Target, a bacterial AMMECR1 domain-containing protein: MNLSDIQKRALLKLARETIHAHLSHQNLPSWILVKELKTLGEIQSGAFVTLTIQDDLRGCIGLTESRKPLPEVIQEMAIAAATQDPRFPRVGLSELPLIKIEISVLTPPEIVPDLELIEIGRHGLVVEQGWNRGLLLPQVATEWDWDREEFLAHTCEKAGLRHSAARDSRTTVYWFEAIIFSEAESVASPD

Starting design, a 63-residue minibinder: MILEVIDEIKEKGMTPEEAKEFLKELIKEYPGFFNQINNYLFPTYPPEDKEILLDLFVKIILQ

In silico complex, binder last:
Amino acid sequence: MNLSDIQKRALLKLARETIHAHLSHQNLPSWILVKELKTLGEIQSGAFVTLTIQDDLRGCIGLTESRKPLPEVIQEMAIAAATQDPRFPRVGLSELPLIKIEISVLTPPEIVPDLELIEIGRHGLVVEQGWNRGLLLPQVATEWDWDREEFLAHTCEKAGLRHSAARDSRTTVYWFEAIIFSEAESVASPD
Amino acid sequence: MILEVIDEIKEKGMTPEEAKEFLKELIKEYPGFFNQINNYLFPTYPPEDKEILLDLFVKIILQ
Repeated sequence: MNLSDIQKRALLKLARETIHAHLSHQNLPSWILVKELKTLGEIQSGAFVTLTIQDDLRGCIGLTESRKPLPEVIQEMAIAAATQDPRFPRVGLSELPLIKIEISVLTPPEIVPDLELIEIGRHGLVVEQGWNRGLLLPQVATEWDWDREEFLAHTCEKAGLRHSAARDSRTTVYWFEAIIFSEAESVASPD
Repeated sequence: MILEVIDEIKEKGMTPEEAKEFLKELIKEYPGFFNQINNYLFPTYPPEDKEILLDLFVKIILQ
């Protein structure tokens, strides 16, 4: 899955317009009427919306998977990041010009054919054994300076499994990638 | 599993309180399911408070 620069900009514009409409008690923008967004309607991916002010986190909410069209997920997660993140007060309409929006789109997870092919900083991991399932984003491994074995072990821990579970015959390991893009505008210039 | 559980909550028209109780009973039977909820919303370092997580999850899926 690849997103063009035009599609990335359209998703960022949708997120900003959605937050503005929600905070202003207006109808949400209709993404199906926008050509670049309509073509994304067949993508069913997890996505995250991150809001920052001067590089400080202001809100971040997302879903690791969804059956909804990607533009709809972006709208829902933009509202949730702005108004439902329990770590922060709701975003005020007057704050919105100070906010920078970043979107992360997760590629569909695929079974890892050989654990030796996992690349730190490129792949996120999912570990699953029955009801136990855990996920770590690619950047977590680089943030903590983990090697491959450490990344696998911590993903197992995130799933509620023993650190060695990645090679257990009952365990399935998946990988995915994150497509990350943010607004390139100066402060206080919403599109 | 997480998407099928979300589907069941919606299909049965559960209220937020009914959904929260349903999830608590499911976690009691399958403790690993709590990790699925946690990872669904917070793929990094989420809060570990079970009540806050369940409240947020129910709010997100039923909005």

On the target, the site includes a strand and loop from Cys60 to Lys68, a stretch around Trp131, and a helix end at Lys158 and Ala159. The binder meets it with four helices and several loops. Nothing here has been tested in a laboratory, so all structures and binding outcomes are computed.

## Candidate 1

Problem: In predicted binding, is Y30I an improvement or a regression over the running best, the starting design?

Solution: Neither; it performs on par. The binder's loop residue Tyr30 rests against the target's Trp131, and isoleucine does the same, suggesting that this contact needs no aromatic ring.

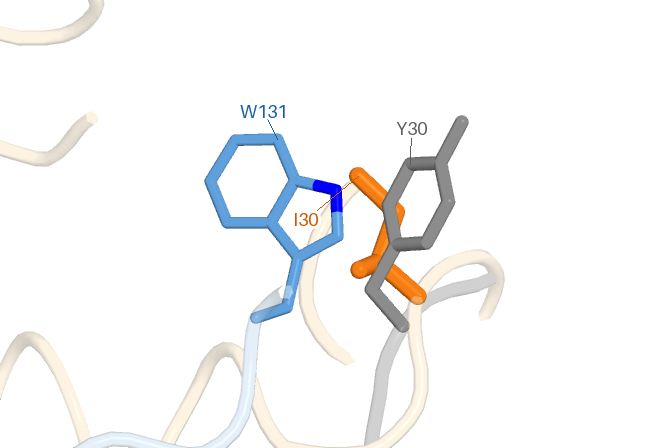
Y30I beside the target's Trp131, with the old side chain gray, the new one orange and target residues blue. Each close-up shows one of several predicted models, with close polar atoms joined by dashes; a bond that most other predictions lack is treated as absent in the text.

## Candidate 2

Problem: Is the L3V variant predicted to bind worse than the running best?

Solution: No, it is equivalent. Leu3, in the binder's first helix, lies against the target's Glu65 and Arg67. The shorter valine cannot be placed reliably, so contacts cannot explain the tie.

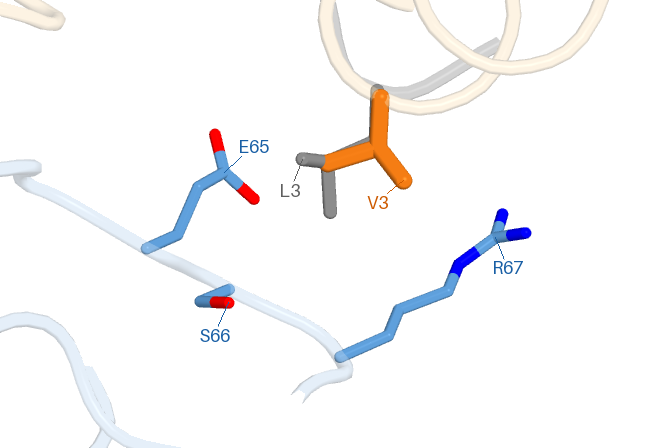
L3V with the target's Glu65, Ser66 and Arg67.

## Candidate 3

Problem: In what direction, if any, would K10R move predicted binding?

Solution: It stays put. Lys10, in the binder's first helix, sits near the target's positively charged Lys68. Arginine is also positive, so any repulsion presumably remains.

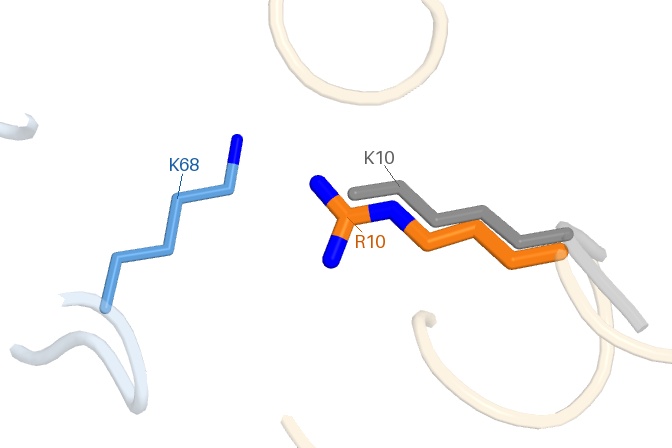
K10R with the target's Lys68.

## Candidate 4

Problem: Assess whether G32D is predicted to gain or lose affinity.

Solution: Likely neither; affinity probably holds. Gly32, in the binder's third helix, only grazes the target's Trp131 and Asn132. Aspartate contacts and hydrogen-bonds to Asn132, but shedding water from its charge may cancel the benefit.

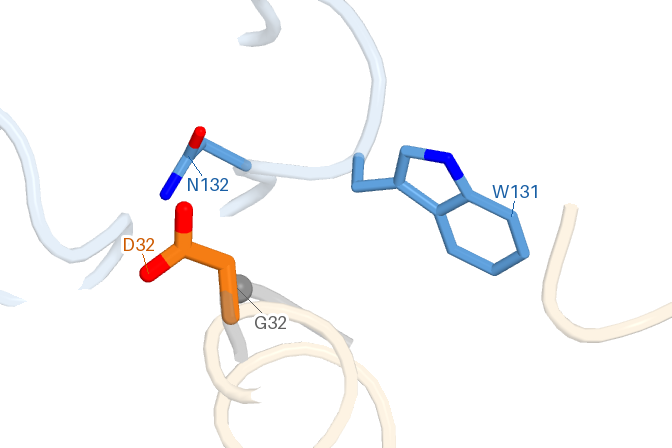
G32D with the target's Trp131 and Asn132.

## Candidate 5

Problem: Is Q63E a predicted improvement or regression in binding?

Solution: Neither; it matches the running best. The binder's last residue, Gln63, brushes the target's Glu76. Glutamate forms a salt bridge with the target's Lys68 but brings negative charge near Glu76, and the effects may offset each other.

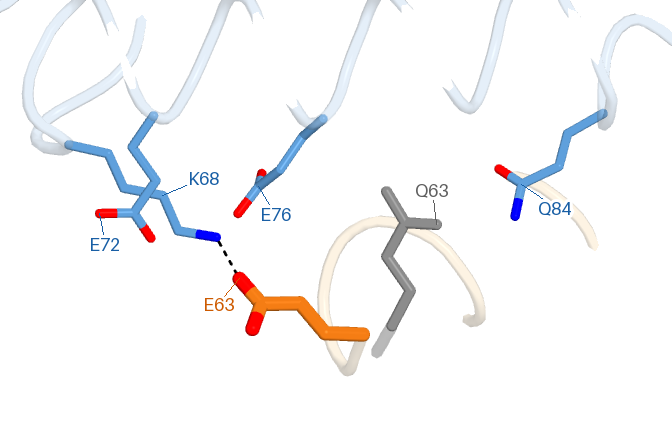
Q63E with the target's Lys68, Glu72, Glu76 and Gln84.

## Candidate 6

Problem: Is L41A expected to bind worse than the running best?

Solution: No, it is equivalent. Leu41, in the loop after the binder's third helix, makes only slight contact with the target's Phe48, Gly62 and Leu63, so there may be little to lose. The alanine's placement is uncertain.

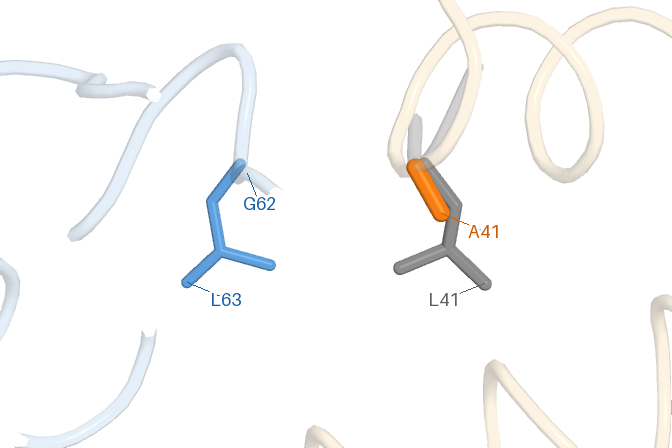
L41A with the target's Gly62 and Leu63.

## Candidate 7

Problem: Which way, if any, would Y30A move modelled binding?

Solution: Neither way. Like tyrosine and isoleucine, alanine at binder position 30 touches the target's Trp131. Side-chain size seems to matter little here.

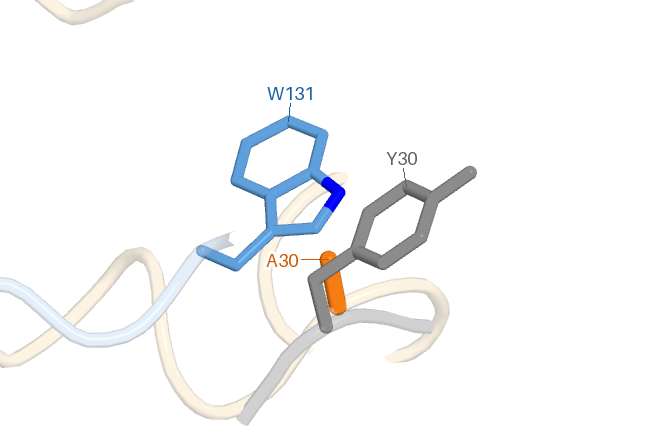
Y30A with the target's Trp131.

## Candidate 8

Problem: Assess whether Y45K is expected to gain or lose affinity.

Solution: Predicted affinity holds. The binder's loop residue Tyr45 leans on the target's Trp144, whereas lysine leaves it and merely skims the target's Arg87. That aromatic pairing appears dispensable in this design.

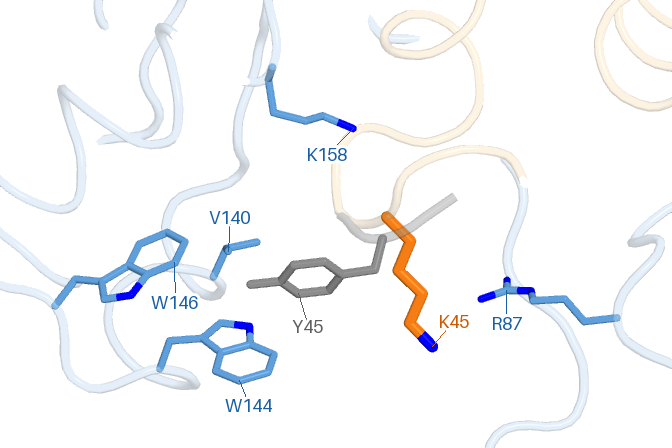
Y45K with the target's Arg87, Trp144 and nearby residues.

## Candidate 9

Problem: For predicted binding, is I2M an improvement or a regression?

Solution: Neither. Ile2, in the binder's first helix, sits against the target's Glu65, which methionine hardly reaches. The contact probably contributes little, and the starting design remains the running best.

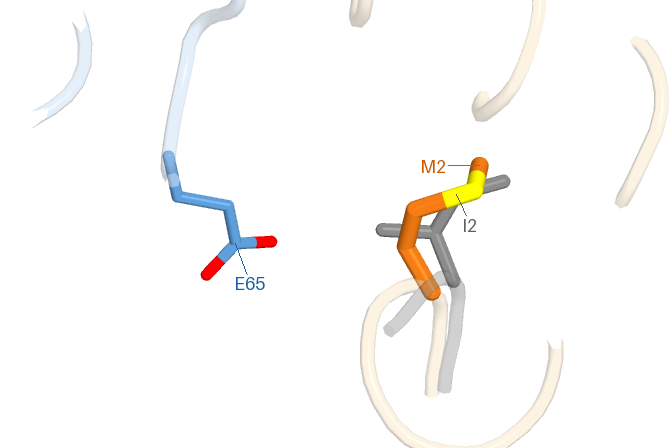
I2M with the target's Glu65.

## Candidate 10

Problem: Is Q36R predicted to bind worse than the running best?

Solution: No, it is better, and becomes the running best. Gln36, in the binder's third helix, hydrogen-bonds to the backbone of the target's Trp131 and lies against Arg133. Arginine keeps these contacts and adds packing on Trp131, a hydrogen bond to the Gly130 backbone and a salt bridge with Glu128. These additions plausibly outweigh repulsion from Arg133.

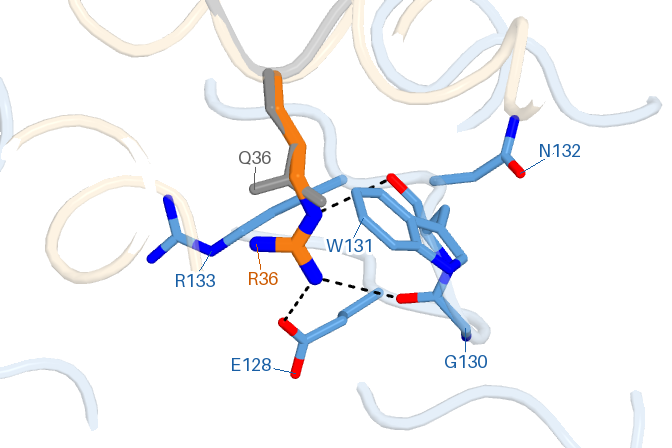
Q36R with the target's Glu128, Gly130, Trp131 and Arg133.

## Candidate 11

Problem: In what direction, if any, would N35A move predicted binding?

Solution: Downward. Asn35, in the binder's third helix, hydrogen-bonds to the backbone of the target's Lys158 and touches Ala159. Alanine keeps the Ala159 contact but has no amide to form the bond, a likely cause of the decline.

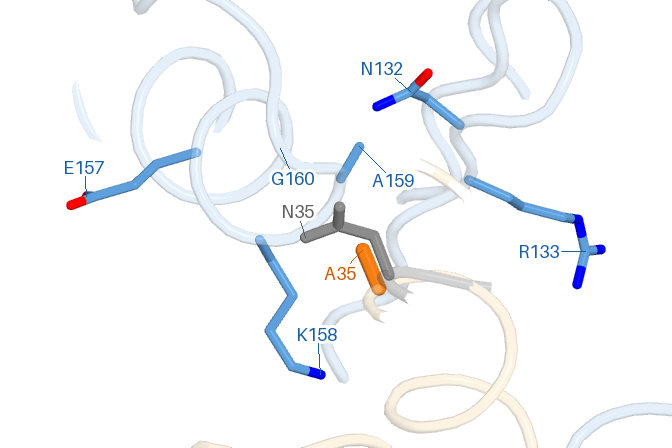
N35A with the target's Lys158, Ala159 and nearby residues.

## Candidate 12

Problem: Assess whether N38K is predicted to gain or lose affinity.

Solution: It is likely to lose affinity. Asn38, in the binder's third helix, just brushes the target's Lys158, while lysine finds no stable partner. The binder's Asn35 also leaves the target's Ala159, and its Arg36 loses hydrogen bonds to the target backbone. A positive charge near Lys158 may unsettle the helix's position.

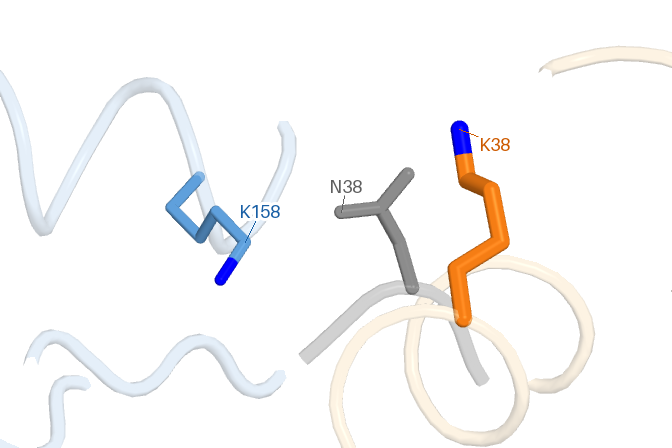
N38K with the target's Lys158.

## Candidate 13

Problem: Is L3F a predicted improvement or regression over the running best?

Solution: An improvement, and it is carried forward with Q36R. The binder's Leu3 now lies along the target's Glu65, Ser66 and Arg67, and phenylalanine covers the same residues, although the binder's Glu4 loses its salt bridge to Arg67. A broad ring may fit this loop better than leucine or valine, but the contacts alone do not explain the gain.

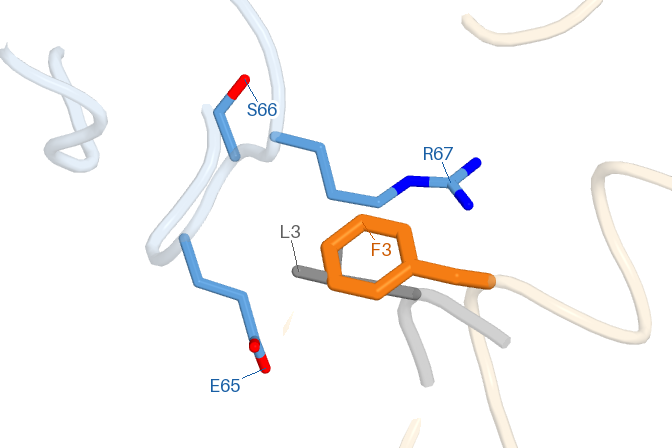
L3F with the target's Glu65, Ser66 and Arg67.

## Candidate 14

Problem: Is R36S expected to bind worse than the running best?

Solution: No, it is far better, and becomes the running best. With Phe3 present, the binder's Arg36 only grazes the target's Trp131 and Arg133, whereas serine hydrogen-bonds to the backbone of both. The binder's Phe42 also settles against the target's Phe48 and Cys60, giving up its bond to Lys158. Arginine's earlier advantage over glutamine may have rested on contacts it no longer holds, while a small, neutral hydroxyl may let the helix sit closer.

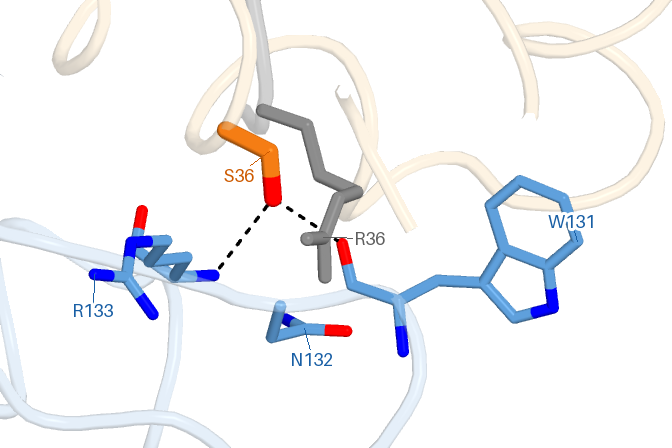
R36S with the target's Trp131, Asn132 and Arg133.

## Candidate 15

Problem: Which way, if any, would K59P move modelled binding?

Solution: Sharply downward. Lys59, in the binder's fourth helix, rests on the target's Gln84, which proline scarcely reaches. Lacking a backbone NH, proline probably distorts the helix. The binder's Phe42 also loses its packing on the target's Phe48 and Cys60 and its backbone bond to Gly62.

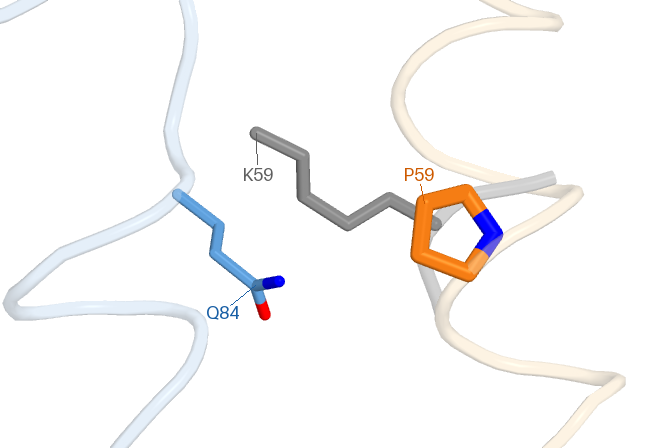
K59P with the target's Gln84.

## Candidate 16

Problem: Assess whether L41F is predicted to gain or lose affinity.

Solution: It is likely to lose a great deal. The binder's Leu41 now rests on the target's Leu63. Phenylalanine does too, but the neighbouring binder residue Phe42 loses its hold on the target's Phe48, Cys60 and Gly62. Since alanine was tolerated in the starting design, excess bulk displacing the loop is a plausible cause.

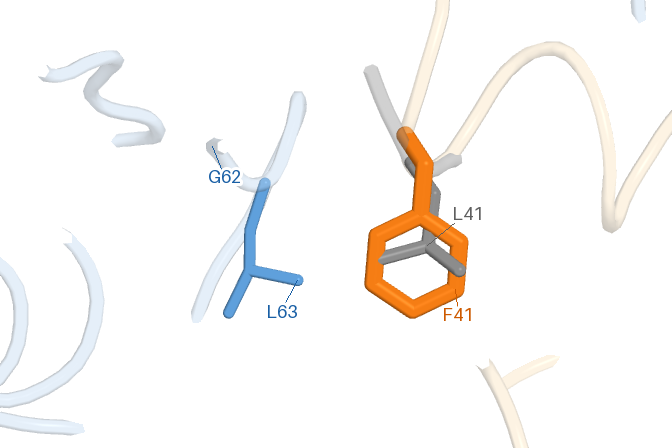
L41F with the target's Gly62 and Leu63.

## The final design

The overall best is candidate 14, which differs from the start by L3F+Q36S. Its predicted binding is far better than the starting design's, and its interface is modelled with confidence.

Final sequence: MIFEVIDEIKEKGMTPEEAKEFLKELIKEYPGFFNSINNYLFPTYPPEDKEILLDLFVKIILQ

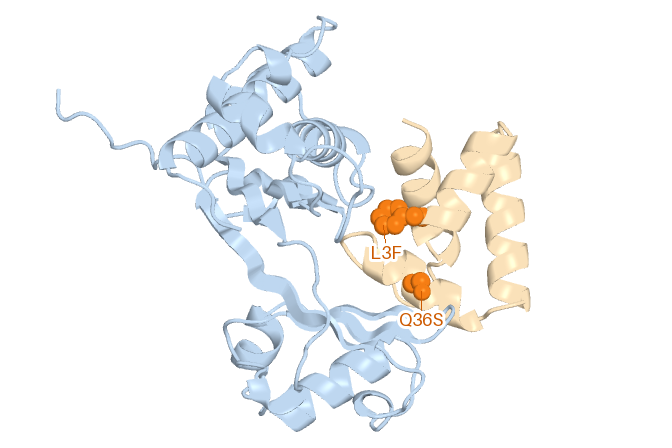
The whole final complex, with the target pale blue, the binder pale orange and the side chains that differ from the start as orange spheres.

## What this target wants

The predictions favor a binder whose third helix offers neutral polar side chains to the target's backbone. The binder's Asn35 bonds to Lys158, its Ser36 to Trp131 and Arg133, and its Asn39 to Leu135 and Lys158. Changes support the choices at 35 and 36, while the role of Asn39 is inferred from the structure.

They also favor hydrophobic packing along the target's stretch from Cys60 to Arg67. The binder's Phe3 covers Glu65 to Arg67, its Tyr40 and Leu41 meet Leu63, and its Phe42 lies on Cys60 and nearby Phe48 while pairing backbones with Gly62. Phe42 is never changed itself, but both large predicted losses dislodge it.

Binder positions 2, 10, 30, 32, 45 and 63 tolerate the changes tried in the starting design, where a new hydrogen bond or salt bridge does not by itself improve predicted binding. The predictions argue against removing the amide at 35, placing lysine at 38, enlarging Leu41 to phenylalanine, or putting proline into the helix at 59.